# Fitting a helical minibinder to a sheet with charged edges

An exposed β-sheet poses a mixed chemical problem: a binder has to cover its greasy side chains while accommodating the charged ones around them. Here the sheet belongs to an ABM domain-containing protein from Bacillaceae, and the binder is a three-helix miniprotein of 67 residues. All structures and outcomes below are computed, reflecting predicted interface quality with no experiment behind them.

Target sequence: MFVKLYSYHIKSDKEEEYLKIQQEADGIYSSFIDEKTLHLQSKKDKTKWLEIHIYKNEKIYNDCIQIIDRQPEIQVLYKRFLEVITSNEEMAEEDYQLIDLKANRIRTGD

Starting binder: DLEQILSFLRELARDWGAEEAFLVLQIIARALARMGGLDDEIRRFAEEGTRLYEQSDEAFLRYLESQ

Co-folded model of the target and the binder:
């Protein structure tokens, strides 16, 4: 399991456009890669968002993301997304790799 | 919103399993805490989910479905 997490702020008057961008992006991604996506809005600060993508493994992500990034529609959506965030410098990205602690290859003899 | 998190974790548990759903719950809770969006309801859900997962995968899965 490979997880990508993004956090950012959306301009207070651009939420509708942000959601439209994300719906269009999700439609395009799902045609190339099997992923699960979650979008969370902070209750404390309605401009704060958390975006989570889950892939079966990093290889599937790496193989497909190069194809996805070449799509003209994705490039347009990314430019539109940059216009709705409050600051590119604040946008944070984190990657997580599942380490299977219950796998037979992890020995308890240590 | 807890209901969105629950729906997502239930799908993940059905498709991939309890361990994957539990690890994603931990990632979500940690990320929300850092961005200031982890309310008491989500915190309590994550804490009880952790306690039940430590008992068994089945206890955790039943907890997800009962919410």
């Amino acid at each position: 399991m490979f997880v990508k997490l993004y956090s950012y702020h959306i301009k207070s008057d651009k939420e509708e456009e942000y959601l439209k961008i994300q719906q269009e992006a999700d439609g395009i991604y799902s045609s190339f890669i099997d992923e699960k996506t979650l979008h969370l809005q902070s209750k404390k600060d309605k401009t704060k968002w958390l975006e989570i993508h889950i892939y079966k493994n990093e290889k599937i992500y790496n193989d497909c993301i190069q194809i996805i990034d070449r799509q003209p529609e994705i490039q347009v959506l990314y430019k539109r997304f940059l216009e709705v965030i409050t600051s590119n410098e604040e946008m944070a990205e984190e990657d997580y790799q599942l380490i299977d602690l219950k796998a037979n290859r992890i020995r308890t003899g240590d | 919103d807890l209901e969105q998190i629950l729906s997502f974790l239930r799908e993940l548990a059905r498709d991939w399993g309890a361990e994957e759903a539990f690890l994603v719950l931990q990632i979500i809770a940690r990320a929300l805490a850092r961005m200031g969006g982890l309310d008491d309801e989500i915190r309590r859900f994550a804490e009880e989910g952790t306690r039940l997962y430590e008992q068994s995968d089945e206890a955790f899965l039943r907890y997800l479905e009962s919410q």

The binder's first two helices lie across target residues L38, L40, L50, I52 and I54. Each round makes one replacement in the running best, beginning with this design.

## 1. What does Y53→E do in helix 3?

The prediction stays about the same, so the starting design remains the running best. Neither tyrosine nor glutamate keeps a steady hold on the target, which probably explains why such different side chains fare alike.

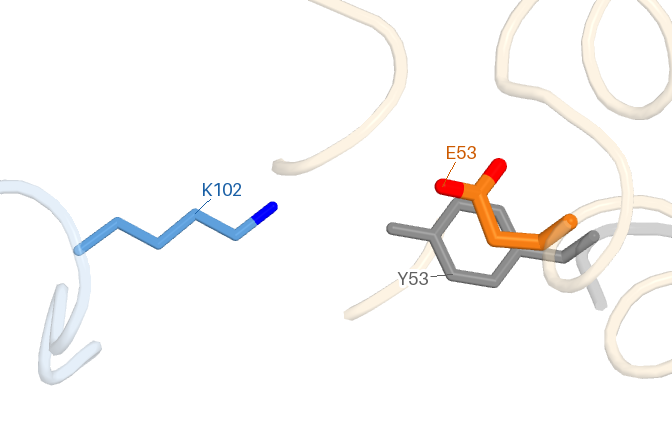
Binder Y53→E, with the old side chain in gray, the new one in orange and target K102 in blue. Here and below, any dashes link polar atoms that lie close in one sampled model; the text follows the consensus of the predictions, so the two can differ.

## 2. How does V24→W fare in helix 2?

It underperforms in silico, and valine stays. Binder V24 rests against target M1 and I54, whereas the tryptophan cannot be placed with confidence. Its double ring may be too large for the space.

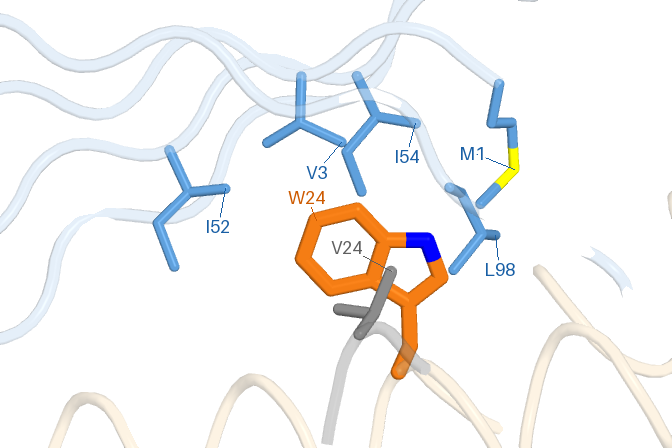
Binder V24→W with target M1, V3, I52, I54 and L98.

## 3. Does removing a charge with E20→Q matter?

Predicted binding hardly moves, and glutamate is retained. In helix 2, binder E20 touches target M1 and L98. Glutamine keeps only the methionine contact, while binder W16 picks up target K36. The negative charge appears dispensable.

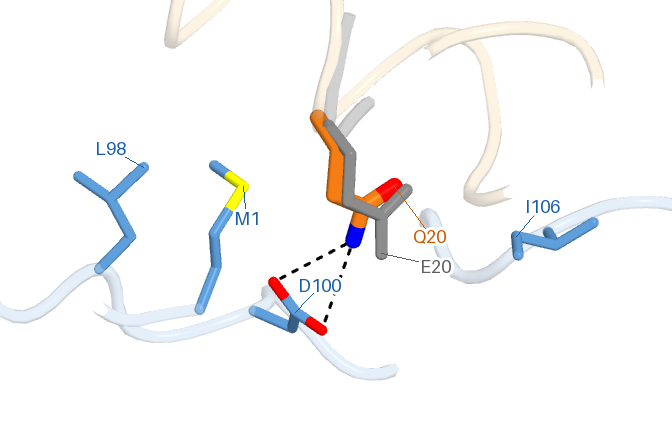
Binder E20→Q with target M1, L98, D100 and I106.

## 4. What happens with D1→M at the binder's tip?

The result is a better predicted binder and the new running best. Aspartate only grazes target L40, but methionine settles against it, and binder I27 also gains target V3. A flexible, nonpolar chain plausibly suits that leucine better than a carboxylate, which prefers water.

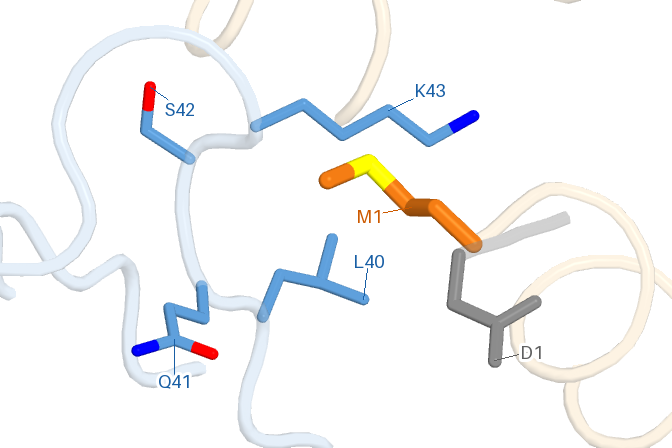
Binder D1→M with target L40, Q41, S42 and K43.

## 5. What does F8→Y change in helix 1?

It makes a far poorer predicted binder and is dropped. Binder F8 lies across target K36, T37, L38 and I54, while tyrosine has no reliable modelled position. The only addition is a hydroxyl, which may crowd the site or be buried without a hydrogen-bond partner.

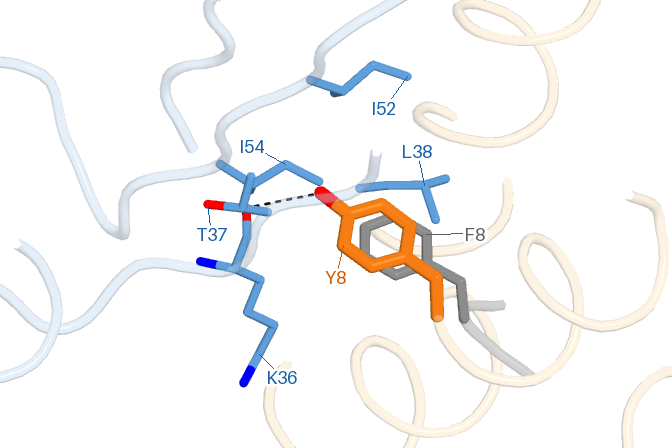
Binder F8→Y with target K36, T37, L38, I52 and I54.

## 6. How does the charge reversal E19→R play out?

This variant outperforms the running best in silico and takes its place. On binder helix 2, glutamate touches target L98. Arginine keeps that contact, packs against target D100 with a salt bridge, and hydrogen-bonds to the backbone of target I99. Its reach and positive charge seem well matched to this acidic loop.

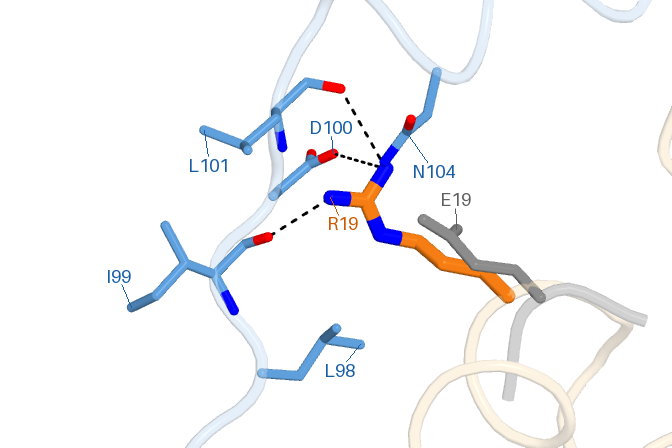
Binder E19→R with target L98, I99 and D100.

## 7. What follows from A31→G in helix 2?

The design becomes a poorer predicted binder, so alanine stays. Its methyl group meets target L5 and L50, which glycine scarcely reaches. A new contact between binder M1 and target Q41 does not compensate. Lost packing is a likely cause, and glycine's flexibility may also loosen the helix.

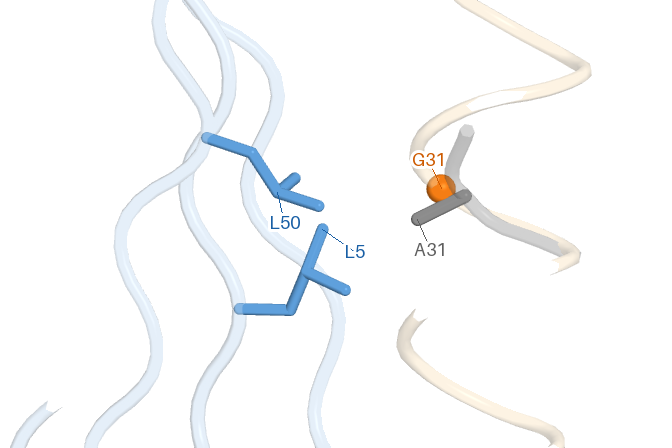
Binder A31→G with target L5 and L50.

## 8. Where does L23→A leave the design?

It yields a better predicted binder and is carried forward. Leucine on binder helix 2 contacts target M1 and L98, while alanine merely brushes them. Binder R19 also stops packing against target D100. These lost contacts do not explain the improvement.

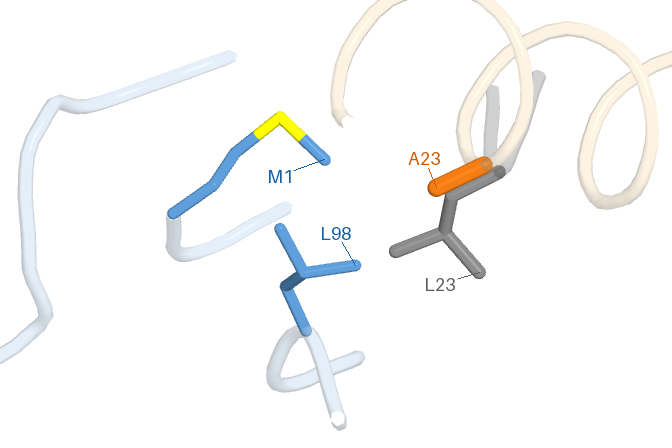
Binder L23→A with target M1 and L98.

## 9. Does M35→Q shift the prediction?

Not appreciably, and methionine remains. At the end of binder helix 2, it lies against target S42, K48 and L50. Glutamine keeps only the lysine, while binder R19 regains its packing against target D100, perhaps offsetting the loss.

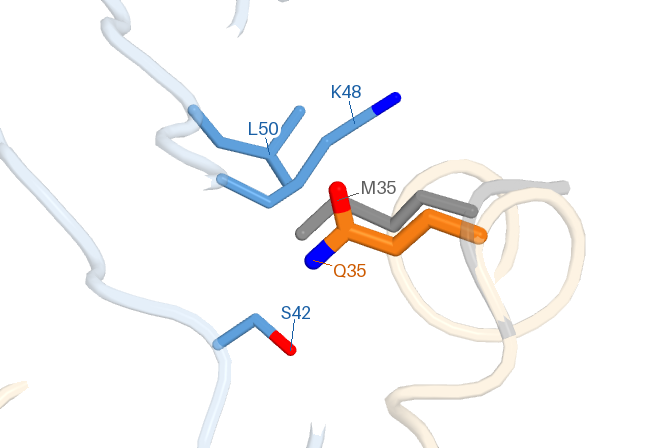
Binder M35→Q with target S42, K48 and L50.

## 10. What about Y53→L in helix 3?

The two designs are about level in silico, so tyrosine stays. Neither residue has a lasting target contact. Elsewhere, binder W16 loses target I54 and Y55, and binder R19 approaches the like charge of target K102. Target L98 trades binder R19 for binder A23. These shifts have little net effect, and position 53 again looks tolerant.

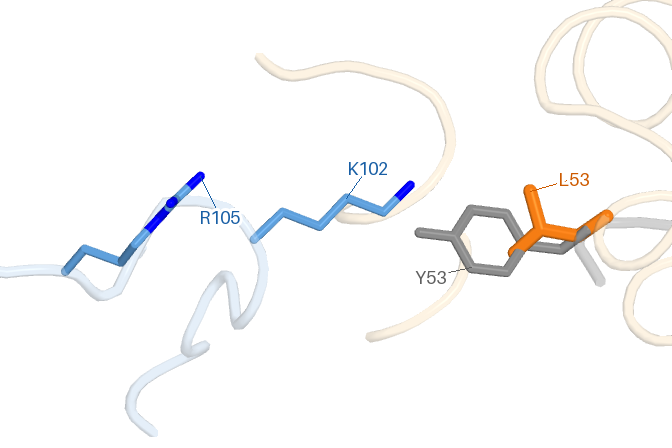
Binder Y53→L with target K102 and R105.

## 11. What does G37→D do in the loop after helix 2?

It outperforms in silico and becomes the running best. Glycine hardly meets target S42. Aspartate packs against that serine and hydrogen-bonds both to it and to the backbone of target K43 and K44. Carboxylates readily accept hydrogen bonds from hydroxyls and backbone amides, which probably helps anchor this loop. Meanwhile, binder Q4 gains target L40 and a hydrogen bond to the backbone of target H39, though binder L32 loses target L50.

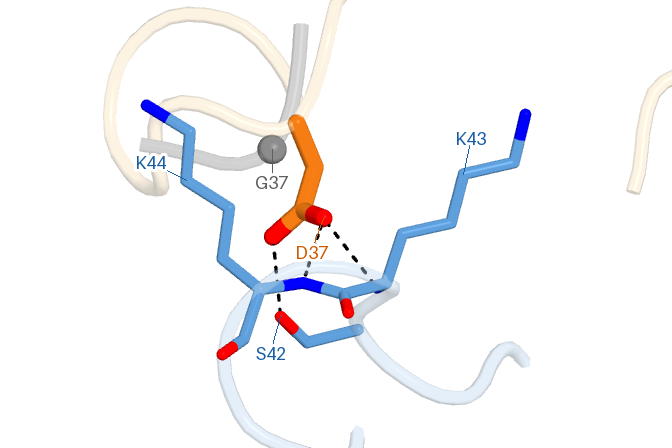
Binder G37→D with target S42, K43 and K44.

## 12. How does L12→Y fare in helix 1?

It underperforms in silico by a wide margin and is set aside. Leucine sits against target K36 and I54. Tyrosine keeps both and adds target M1, but binder W16 loses that same methionine. The larger ring may be disturbing its neighbour's fit.

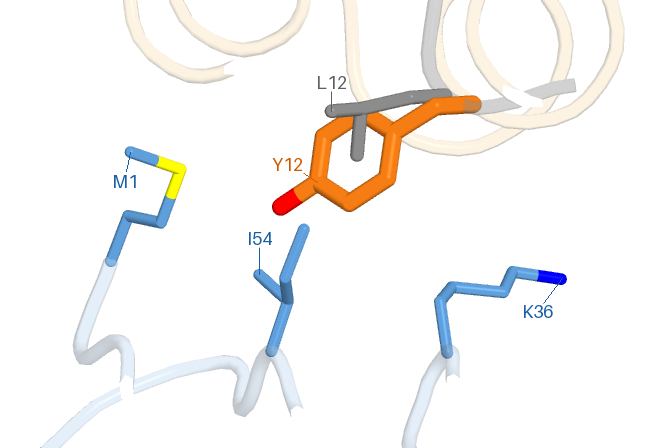
Binder L12→Y with target M1, K36 and I54.

## 13. What comes of V24→F in helix 2?

Phenylalanine gives a poorer predicted binder, so valine is kept. The ring retains target I54 and exchanges target M1 for L38 and I52. Binder I28 gains target L40, while binder A31 loses target L50. Together with the tryptophan result, this suggests that bulk here disturbs how the helix sits, even when the side chain reaches more of the sheet.

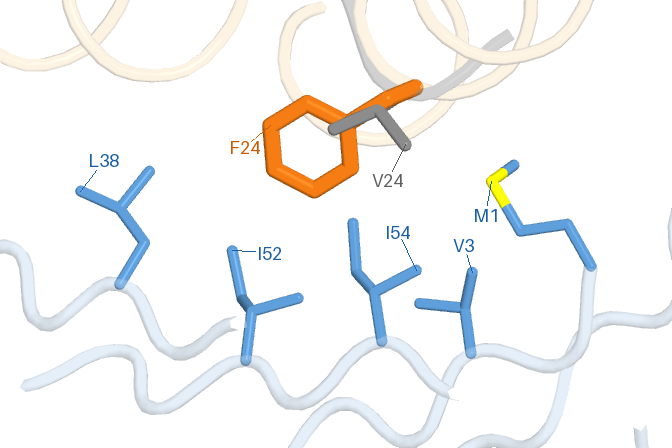
Binder V24→F with target M1, V3, L38, I52 and I54.

## 14. What does reversing a charge with R34→E do?

Predicted binding is essentially unchanged, and arginine stays. Its salt bridge from helix 2 to target E94 gives way to two neighbouring negative charges. However, binder R30 now pairs with target E94 and hydrogen-bonds to target Y96, which may cover the loss.

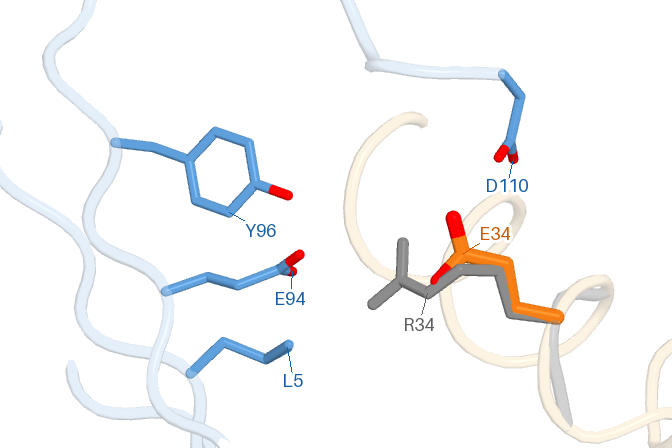
Binder R34→E with target L5, E94, Y96 and D110.

## 15. How does F8→T compare in helix 1?

It roughly ties in silico, leaving the running best unchanged. Threonine holds on to target L38 but gives up target K36, T37 and I54, so the contacts do not account for the tie. Tyrosine's trouble here may lie in its length or where it places its hydroxyl, since this smaller polar residue is tolerated.

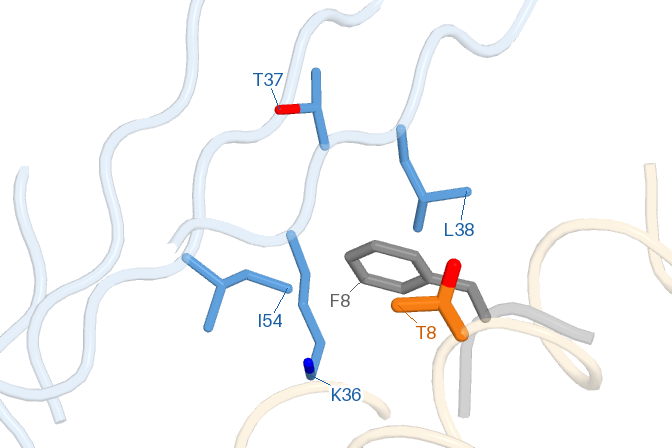
Binder F8→T with target K36, T37, L38 and I54.

## 16. What is the effect of L12→V?

The variant is about as good a predicted binder, and leucine remains. Valine only skims target K36 and I54, both of which leucine packs against. Given the tyrosine result, this helix 1 position seems to accept shrinking more readily than enlargement.

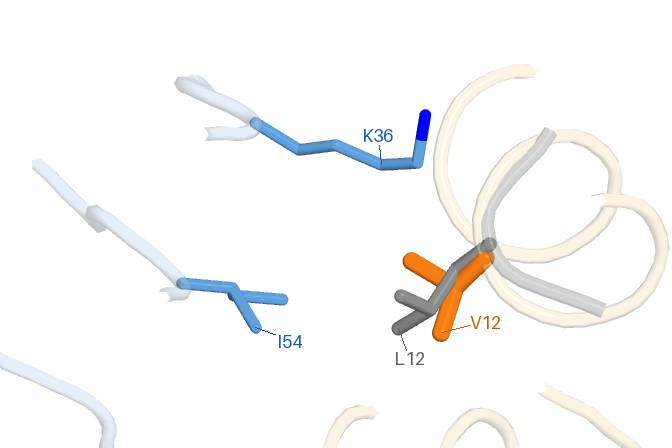
Binder L12→V with target K36 and I54.

## The overall best design

The design from round 11 carries D1→M + E19→R + L23→A + G37→D. It is a far better predicted binder than the start, with a confidently modelled interface.

Final binder: MLEQILSFLRELARDWGAREAFAVLQIIARALARMGDLDDEIRRFAEEGTRLYEQSDEAFLRYLESQ

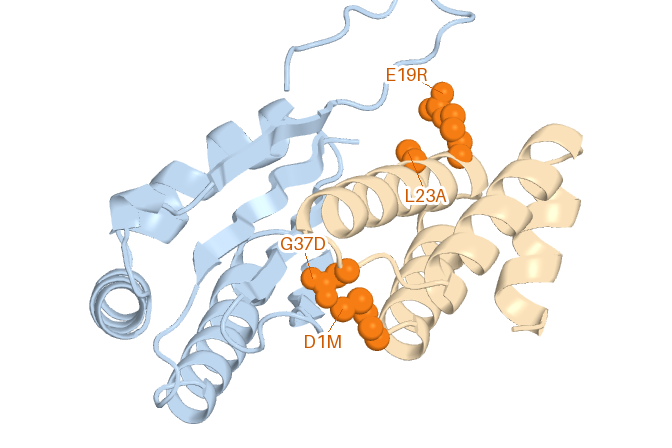
The final complex, with the target in pale blue, the binder in pale orange and side chains that differ from the start as orange spheres.

## What this target wants from a binder

Over the sheet, the predictions favor a largely nonpolar face with carefully sized side chains. Binder F8, L12, W16 and V24 gather around target I54, while binder I27, I28 and A31 cover target V3, I52 and L50, respectively. Alanine is preferred to glycine at binder position 31 and, for unclear reasons, to leucine at 23.

At the edges, the predictions favor matched chemistry: nonpolar methionine at binder position 1 against target L40, positive arginine at 19 beside target D100, and hydrogen-bonding aspartate at 37 facing the target's S42–K44 loop. Binder positions 20, 34, 35 and 53 tolerate the replacements tried, and 8 and 12 accept smaller residues.

The choices to avoid in the binder, as modelled, are glycine at 31, large aromatic rings at 24 and, above all, tyrosine at 8 or 12.